# Redesigning a minibinder against a GrpB family protein

The target is a GrpB family protein, and the sequence used here may be just one domain of it.

Target sequence: MIGLKRGTVKLIIHQEKWDNEANRTIKELKDFLGNVAIDIQHIGSTAIASIHAKPIIDIVIGVYNLIDIVPYIDVLKEKELIYRGNDVSNQILFVKGDFEKDIRTHHIHVVKWDGIEWNNYINFRDYLNAFPLKAKQYDNLKQGLANKFYNDRKQYTKGKQQLIDNFLIEARIWKGK

The site combines three surfaces. One is a largely greasy helical face with Leu66, Ile67, Val70, Pro71 and Ile73, edged by Asp74 and Lys77. Next to it are strands carrying Tyr83 to Asp87 and Asn90 to Val95. The third is a mixed region where Asn120, Tyr121, Phe124, Ile164 and Leu168 lie near basic residues such as Lys54, Arg153 and Lys160. Arg6, Arg84 and Arg104 add more positive charge.

The starting binder is a 65-residue minibinder with three helices and a short C-terminal tail.

Starting binder: KKKKKKKKKKEIKEILKYFAEKGKQYGISNESIEQEILKELDEALKETGLIDEEYSEEDYKESTY

Backbone model:
Amino acid sequence: MIGLKRGTVKLIIHQEKWDNEANRTIKELKDFLGNVAIDIQHIGSTAIASIHAKPIIDIVIGVYNLIDIVPYIDVLKEKELIYRGNDVSNQILFVKGDFEKDIRTHHIHVVKWDGIEWNNYINFRDYLNAFPLKAKQYDNLKQGLANKFYNDRKQYTKGKQQLIDNFLIEARIWKGK
Amino acid sequence: KKKKKKKKKKEIKEILKYFAEKGKQYGISNESIEQEILKELDEALKETGLIDEEYSEEDYKESTY
């Protein structure tokens, strides 16, 4: 299953089809963006094999300058990747889904390659795939929060933040960057 | 109806071209200027209806970890 209604929280066991869909999307993005995309990777909980995740595929695109993606906003829209703008965390977001049903299937994050946001995404994934006990700790926290806040994704996300911040520090030390 | 969609699509393309050129001219090597240009772009796109501000905030708040 891929896709979740906005504002809801449903965690399911890791699906091999998430890896397949991520790879399909990455290939498509590489074909469209050419050398503007320095690297494109599957990130987030759907890229961590040992944990439950919301069935929404997260992908990160690394670019030299965020503004380099702007000429592609209209062509990405034709591929159903809808521009959602820039936020204060120095990234651009595109989303895909069935918007009539308010369902999201993909979150595409554009960040500066090898910047803080890029390394946080990569390090978090790699750290939790490398350390099963840390991944289990995160999985337990998420499942508890999902049970409590199943119709309140904002509170679910807020409840995860301190553990995520701690893991990002640990992962940076482990990775050396 | 079809002509109105084509006109809005052309307007969006011109907005994207303008801000891409502005970013190349002023935004490279200066993160603060780049962020201001992207903010101006988002404001322009909201006026065309491409971005709904409420929609965008909800999508940004969703966890990526």

Structures and outcomes alike are computed, not measured: each effect reported here rests on how a structure prediction model scores the interface.

## E34L, L50F and Y55L

Three binder mutations come together. Glu34, on helix 2, contacts target Asn65, Leu66 and Ile67, hydrogen-bonds to the backbone of the latter two and forms a salt bridge with Lys112. Leu50, in the loop before helix 3, touches Lys77. Tyr55, on helix 3, lies against Arg6 and Arg84, and its backbone hydrogen-bonds to Arg6.

The candidate is expected to be a stronger binder than the start, and it becomes the baseline. Leu34 keeps only Ile67, Phe50 reaches Ile73, Lys77 and Tyr83, and Leu55 retains the backbone hydrogen bond. The larger aromatic at 50 may help by covering more greasy surface, but the three effects can't be separated.

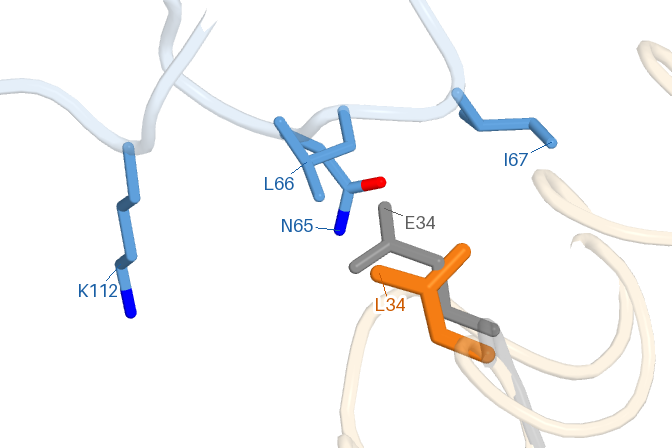
E34L, with the old side chain in gray, the new one in orange and target residues Asn65, Leu66, Ile67 and Lys112 in blue. Dashes in these pictures mark polar contacts in a single prediction; the text counts only contacts that most of the models share.

## S56A

Binder Ser56, on helix 3, sits against target Arg84 and its side chain hydrogen-bonds to that residue's backbone. The mutation removes only the hydroxyl.

This candidate, too, is expected to enhance affinity, and Ala56 is carried forward. Alanine still rests on Arg84 but has no hydrogen bond. The contacts don't explain the gain; one possibility is that a small nonpolar residue is simply easier to bury here.

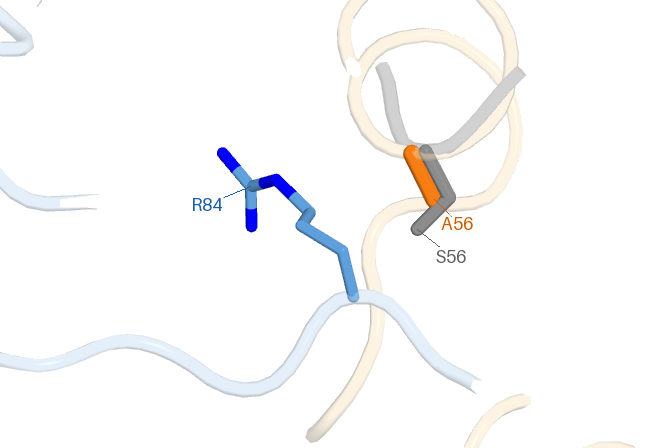
S56A beside target residue Arg84.

## Y60L and T64R

Binder Tyr60, at the end of helix 3, touches target Arg84, Gly85, Asn86, Asp87 and Leu93, with a side-chain hydrogen bond to the backbone of Arg84. Thr64, in the tail, makes only loose contact with Asp58 and Lys160.

With both mutations, the binder is expected to be stronger, and the pair joins the baseline. Leu60 keeps just Leu93, while Arg64 forms a salt bridge with Asp87, hydrogen-bonds to Ser89 and lies along Gln91 and Tyr121. Arginine's positive charge suits Asp87, which probably helps, though neither mutation is tested alone.

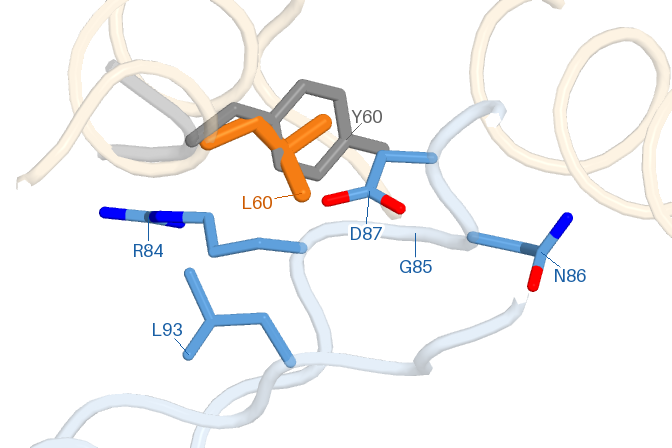
Y60L with target residues Arg84, Gly85, Asn86, Asp87 and Leu93.

## E58F

Binder Glu58, on helix 3, contacts target Arg6 and pairs with its charge. Phenylalanine gives up that charge for an aromatic ring.

Predicted affinity is about the same, so the baseline keeps Glu58. Phe58 lies against Arg6 and Gly7, and this added contact may offset the lost salt bridge.

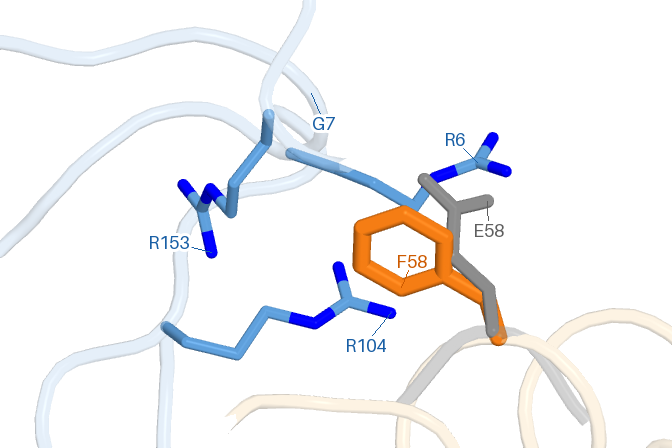
E58F with target residues Arg6, Gly7, Arg104 and Arg153.

## F50M, E58R and R64Y

This candidate changes three binder residues already met: Phe50, which touches target Ile73 and Lys77; Glu58, paired with Arg6; and Arg64, held by Asp87, Ser89, Gln91 and Tyr121.

Together they are expected to reduce affinity, and the baseline stands. Met50 keeps Ile73 alone, Arg58 faces the like charge of Arg6, and Tyr64 has only loose contact with Asp87 and Thr157. The lost charge pairing with Asp87 is a plausible cause, but the other two mutations may contribute.

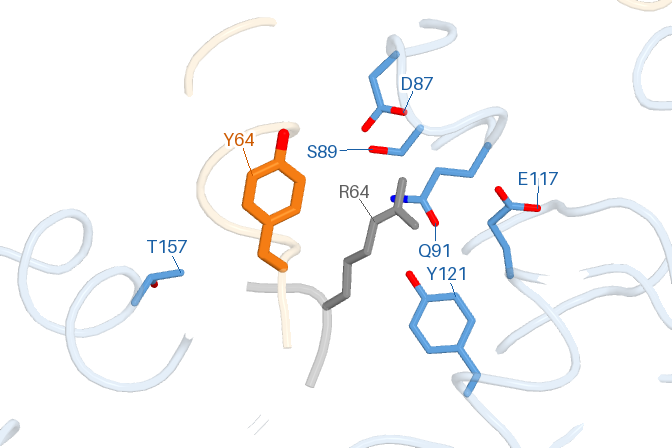
R64Y with target residues Asp87, Ser89, Gln91, Glu117, Tyr121 and Thr157.

## K13R, I37L and L45A

Binder Lys13, on helix 1, forms a salt bridge with target Asp74. On helix 2, Ile37 is only loosely near Ile67, and Leu45 sits against Tyr83.

The candidate is expected to be a much weaker binder and is not kept. Arg13 preserves the salt bridge, whereas Leu37 and Ala45 have no steady target contact. Alanine is probably too short to replace leucine against Tyr83, which makes L45A a suspect, though not an isolated one.

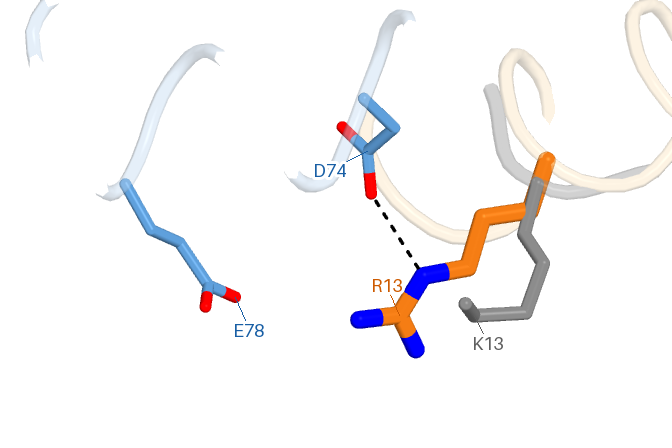
K13R with target residues Asp74 and Glu78.

## Y65Q

Binder Tyr65, the last residue, touches target Asn120, Tyr121, Phe124, Ile164 and Leu168, while its backbone hydrogen-bonds to Tyr138 and Lys160. Glutamine is polar and has no ring.

For all those contacts, the mutation is expected to leave affinity about level, and the baseline keeps Tyr65. Gln65 touches only Phe124. Binder Glu62 also shifts, losing its salt bridge with Lys54 and gaining contact with Arg6 and Gly7. These rearrangements may compensate, but the contacts don't settle it.

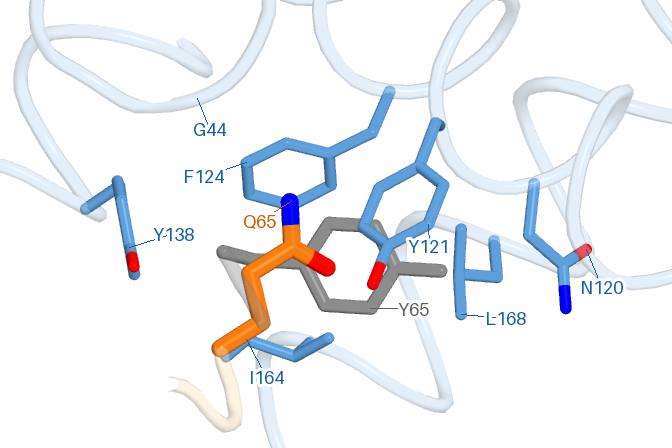
Y65Q with target residues Gly44, Asn120, Tyr121, Phe124, Tyr138, Ile164 and Leu168.

## L55M and D59S

Both mutations are on binder helix 3. Leu55 touches target Arg6; Asp59 forms salt bridges with Arg84 and Arg104 and also contacts Val95.

The pair is expected to be a weaker binder, so it is set aside. Met55 reaches both Arg6 and Arg84, but Ser59 is only loosely near Arg84 and Leu93. Serine has no charge to offer two arginines, the likelier reason for the loss.

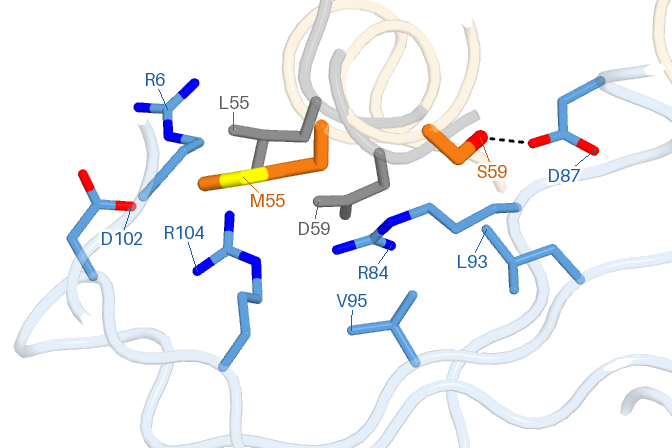
L55M and D59S with target residues Arg6, Arg84, Asp87, Leu93, Val95, Asp102 and Arg104.

## L16I, D42E and R64H

Binder Leu16, on helix 1, lies on target Val70, Ile73 and Asp74. Asp42, on helix 2, hydrogen-bonds to Tyr83 and to the backbone of Asn86. Arg64 keeps its salt bridge with Asp87 and hydrogen bond to Ser89.

Combined, these mutations are expected to reduce affinity, and the baseline is unchanged. Ile16 and Glu42 hold their predecessors' contacts and each gains a little. His64 instead meets His107, His109 and Tyr121, losing Asp87 and Ser89. Histidine is a weaker positive partner than arginine, so R64H is the likeliest culprit.

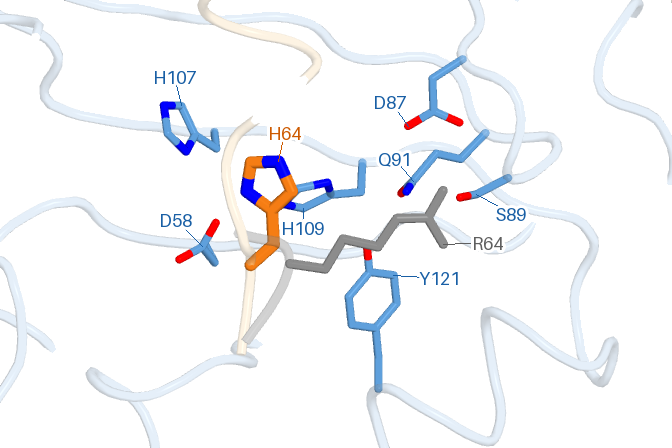
R64H with target residues Asp58, Asp87, Ser89, Gln91, His107, His109 and Tyr121.

## I28M, L41F and Y65D

Binder Ile28, in the loop between helices 1 and 2, touches target Asn65; Leu41, on helix 2, touches Val70; Tyr65 has the broad contacts described above.

The candidate is expected to be a far weaker binder and is dropped. The whole binder shifts on the target. Met28 loses contact, Phe41 spreads over Val70, Ile73 and Tyr83, and Asp65 pairs with Lys54. Elsewhere, Lys13 loses Asp74 and Leu16 loses Val70 and Ile73. Losing tyrosine's contacts is a poor explanation by itself, since Y65Q loses most of them without a predicted penalty. The cause remains open.

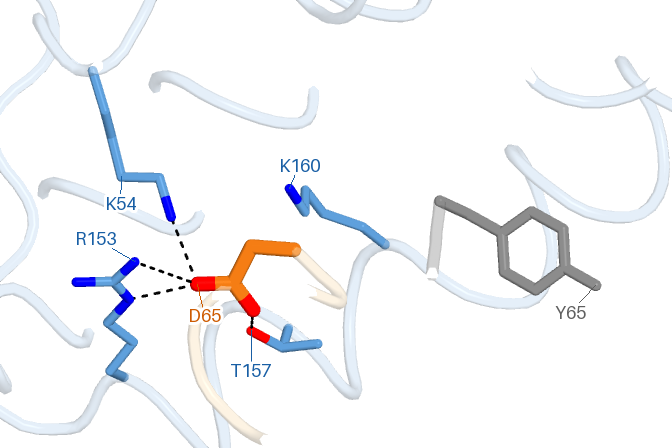
Y65D, with the old binder laid onto the new pose, and target residues Lys54, Arg153, Thr157 and Lys160.

## L34R, D59L and E62R

Binder Leu34 touches target Ile67. Asp59 pairs with Arg84 and Arg104, and Glu62, in the tail, pairs with Lys54 and Arg153.

Affinity is expected to fall sharply, and the baseline stays put. Arg34 still touches Ile67, Leu59 contacts Arg84 and Leu93, and Arg62 contacts Leu93 and hydrogen-bonds to His109. The candidate removes two acids from a strongly basic region, a likely reason for the drop, with the share of each unknown.

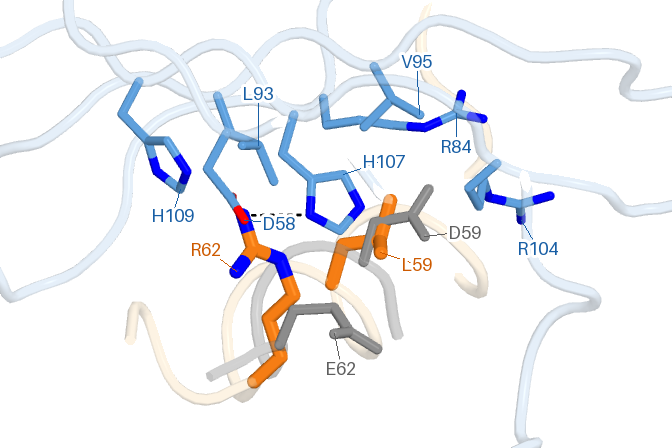
D59L and E62R with target residues Asp58, Arg84, Leu93, Val95, Arg104, His107 and His109.

## E58D

This mutation shortens binder Glu58, which contacts target Arg6 and pairs with it, while keeping the negative charge.

The candidate is expected to match the baseline, which is retained. Asp58 preserves the salt bridge but loses the broader contact with Arg6. Keeping the charge probably suffices.

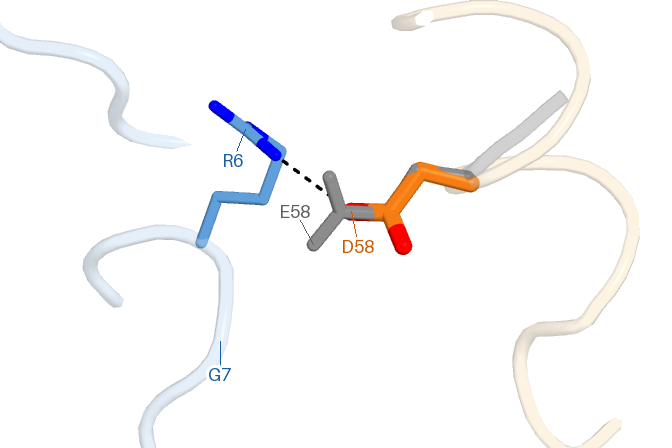
E58D with target residues Arg6 and Gly7.

## A20E

Binder Ala20, on helix 1, lies on target Val70 and Pro71. Glutamate puts a longer, charged side chain there.

No real change in affinity is expected, and Ala20 stays. Glu20 keeps Pro71 and loses Val70. Perhaps its charge can remain in water at the edge of the contact.

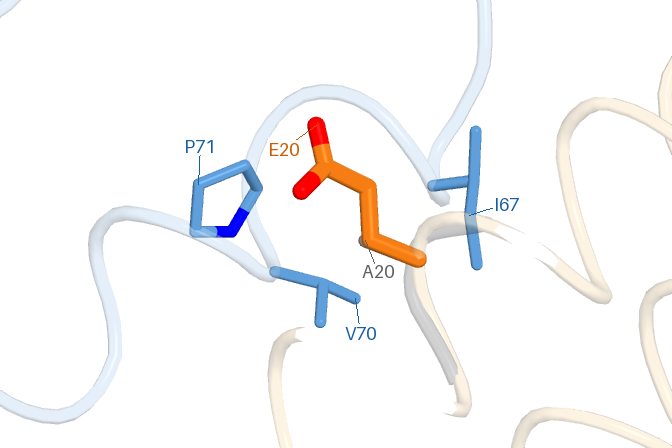
A20E with target residues Ile67, Val70 and Pro71.

## I28M, L55F and E62K

Binder Ile28 touches target Asn65, Leu55 touches Arg6, and Glu62 forms salt bridges with Lys54 and Arg153.

This combination is expected to be a much weaker binder and is not adopted. The model no longer places the binder with confidence, so new contacts can't be read. E62K sets a positive charge among basic residues, a plausible source of repulsion, but the other mutations could matter too.

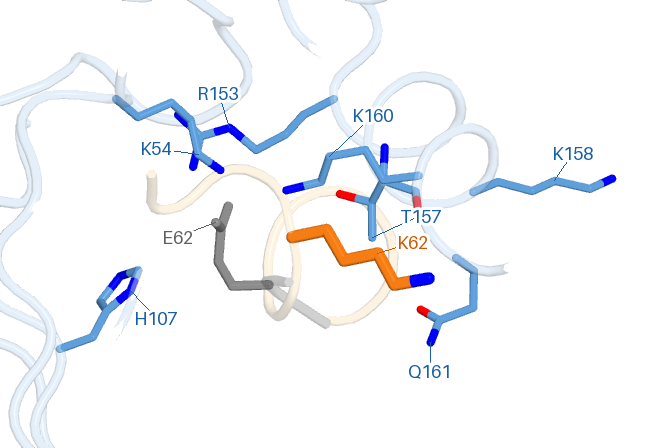
E62K, laid onto the earlier design's pose, with target residues Lys54, His107, Arg153, Thr157, Lys158, Lys160 and Gln161.

## F19T and D59T

Binder Phe19, on helix 1, is only loosely near target Ile67. Asp59 again supplies the charge facing Arg84 and Arg104.

The double mutation is expected to reduce affinity, leaving the baseline in place. Thr19 touches Val70, and Thr59 contacts Arg84 and Leu93 without a salt bridge. Loss of the negative charge at 59 is the likelier reason, though F19T is not tested separately.

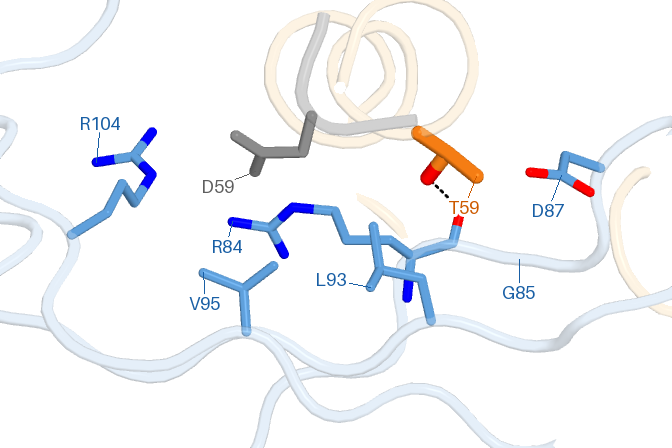
D59T with target residues Arg84, Gly85, Asp87, Leu93, Val95 and Arg104.

## S63A

Binder Ser63, in the tail, touches target Thr157 and hydrogen-bonds to Lys160. Alanine can't make that side-chain hydrogen bond.

Even so, the candidate is expected to bind about equally well, and Ser63 remains. Ala63 turns up against Leu93 and His107, while Glu62 loses its salt bridge with Lys54. The new nonpolar contact may balance the losses.

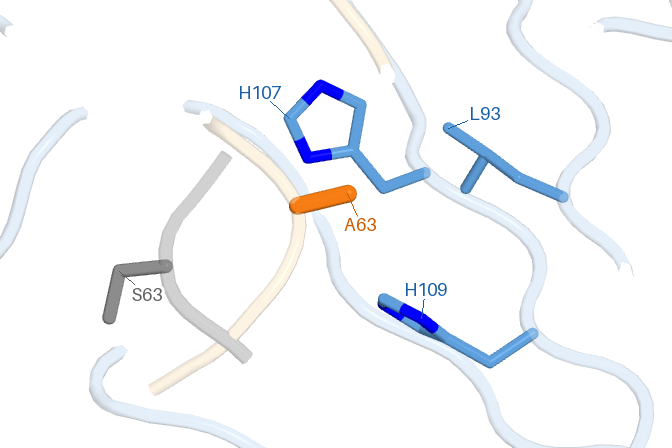
S63A, with the old binder laid onto the new pose, and target residues Leu93, His107 and His109.

## E31Q

Binder Glu31, on helix 2, is only loosely near target Asn90. Glutamine is similar in size but uncharged.

Predicted affinity barely moves, and the baseline keeps Glu31. Gln31 hydrogen-bonds to Asn90, a contact that seems to add little here.

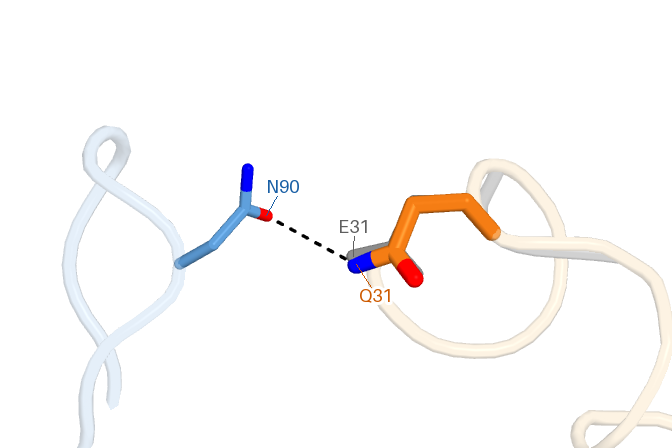
E31Q with target residue Asn90.

## The resulting design

The overall best is the baseline set by Y60L and T64R. It also carries E34L, L50F, Y55L and S56A, and is expected to be a far stronger binder than the start.

Final binder: KKKKKKKKKKEIKEILKYFAEKGKQYGISNESILQEILKELDEALKETGFIDEELAEEDLKESRY

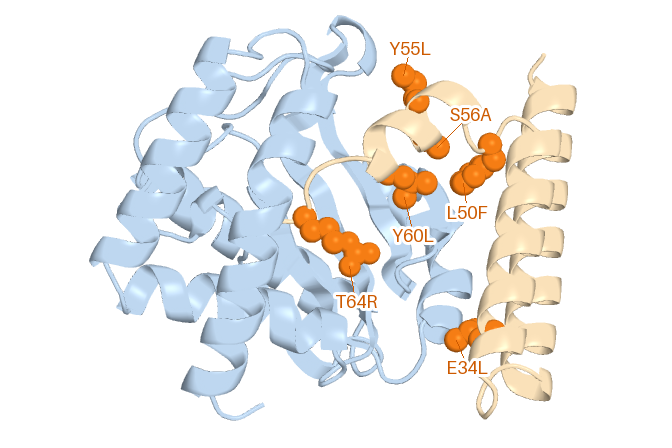
The whole final complex, with the target in pale blue, the binder in pale orange and side chains that differ from the start as orange spheres.

## What this target wants from a binder

The predictions favor negative charge facing the target's arginines. Asp59, opposite Arg84 and Arg104, is the most consistent case: serine, leucine and threonine all accompany losses, though always alongside other mutations. Glu62 likewise seems to need its acid near Lys54 and Arg153, since both swaps to a basic residue come with large losses, again in combinations. The Lys54 bridge alone looks dispensable, as Y65Q and S63A lose it without a predicted cost. At 58, glutamate, aspartate and phenylalanine perform alike; arginine appears only in a weaker triple mutant.

Position 64 favors arginine, which can pair with Asp87. Tyrosine and histidine both lose that bridge in weaker candidates, though neither is tested alone.

Against the helical face and Tyr83, nonpolar side chains look suitable: leucine at 16, 34, 41 and 45, and phenylalanine at 50. Shortening Leu45 to alanine is best avoided, with the caution that it was tried only in company. At 56, small alanine is favored over serine, and this is the one gain isolated to a single mutation.

Positions 20, 31, 63 and 65 tolerate the single changes tried, so many contacts at a position need not mean that it matters much. The safest course is to preserve the charge pattern first, then fill the greasy surface, and to test bundled mutations one by one before assigning credit or blame.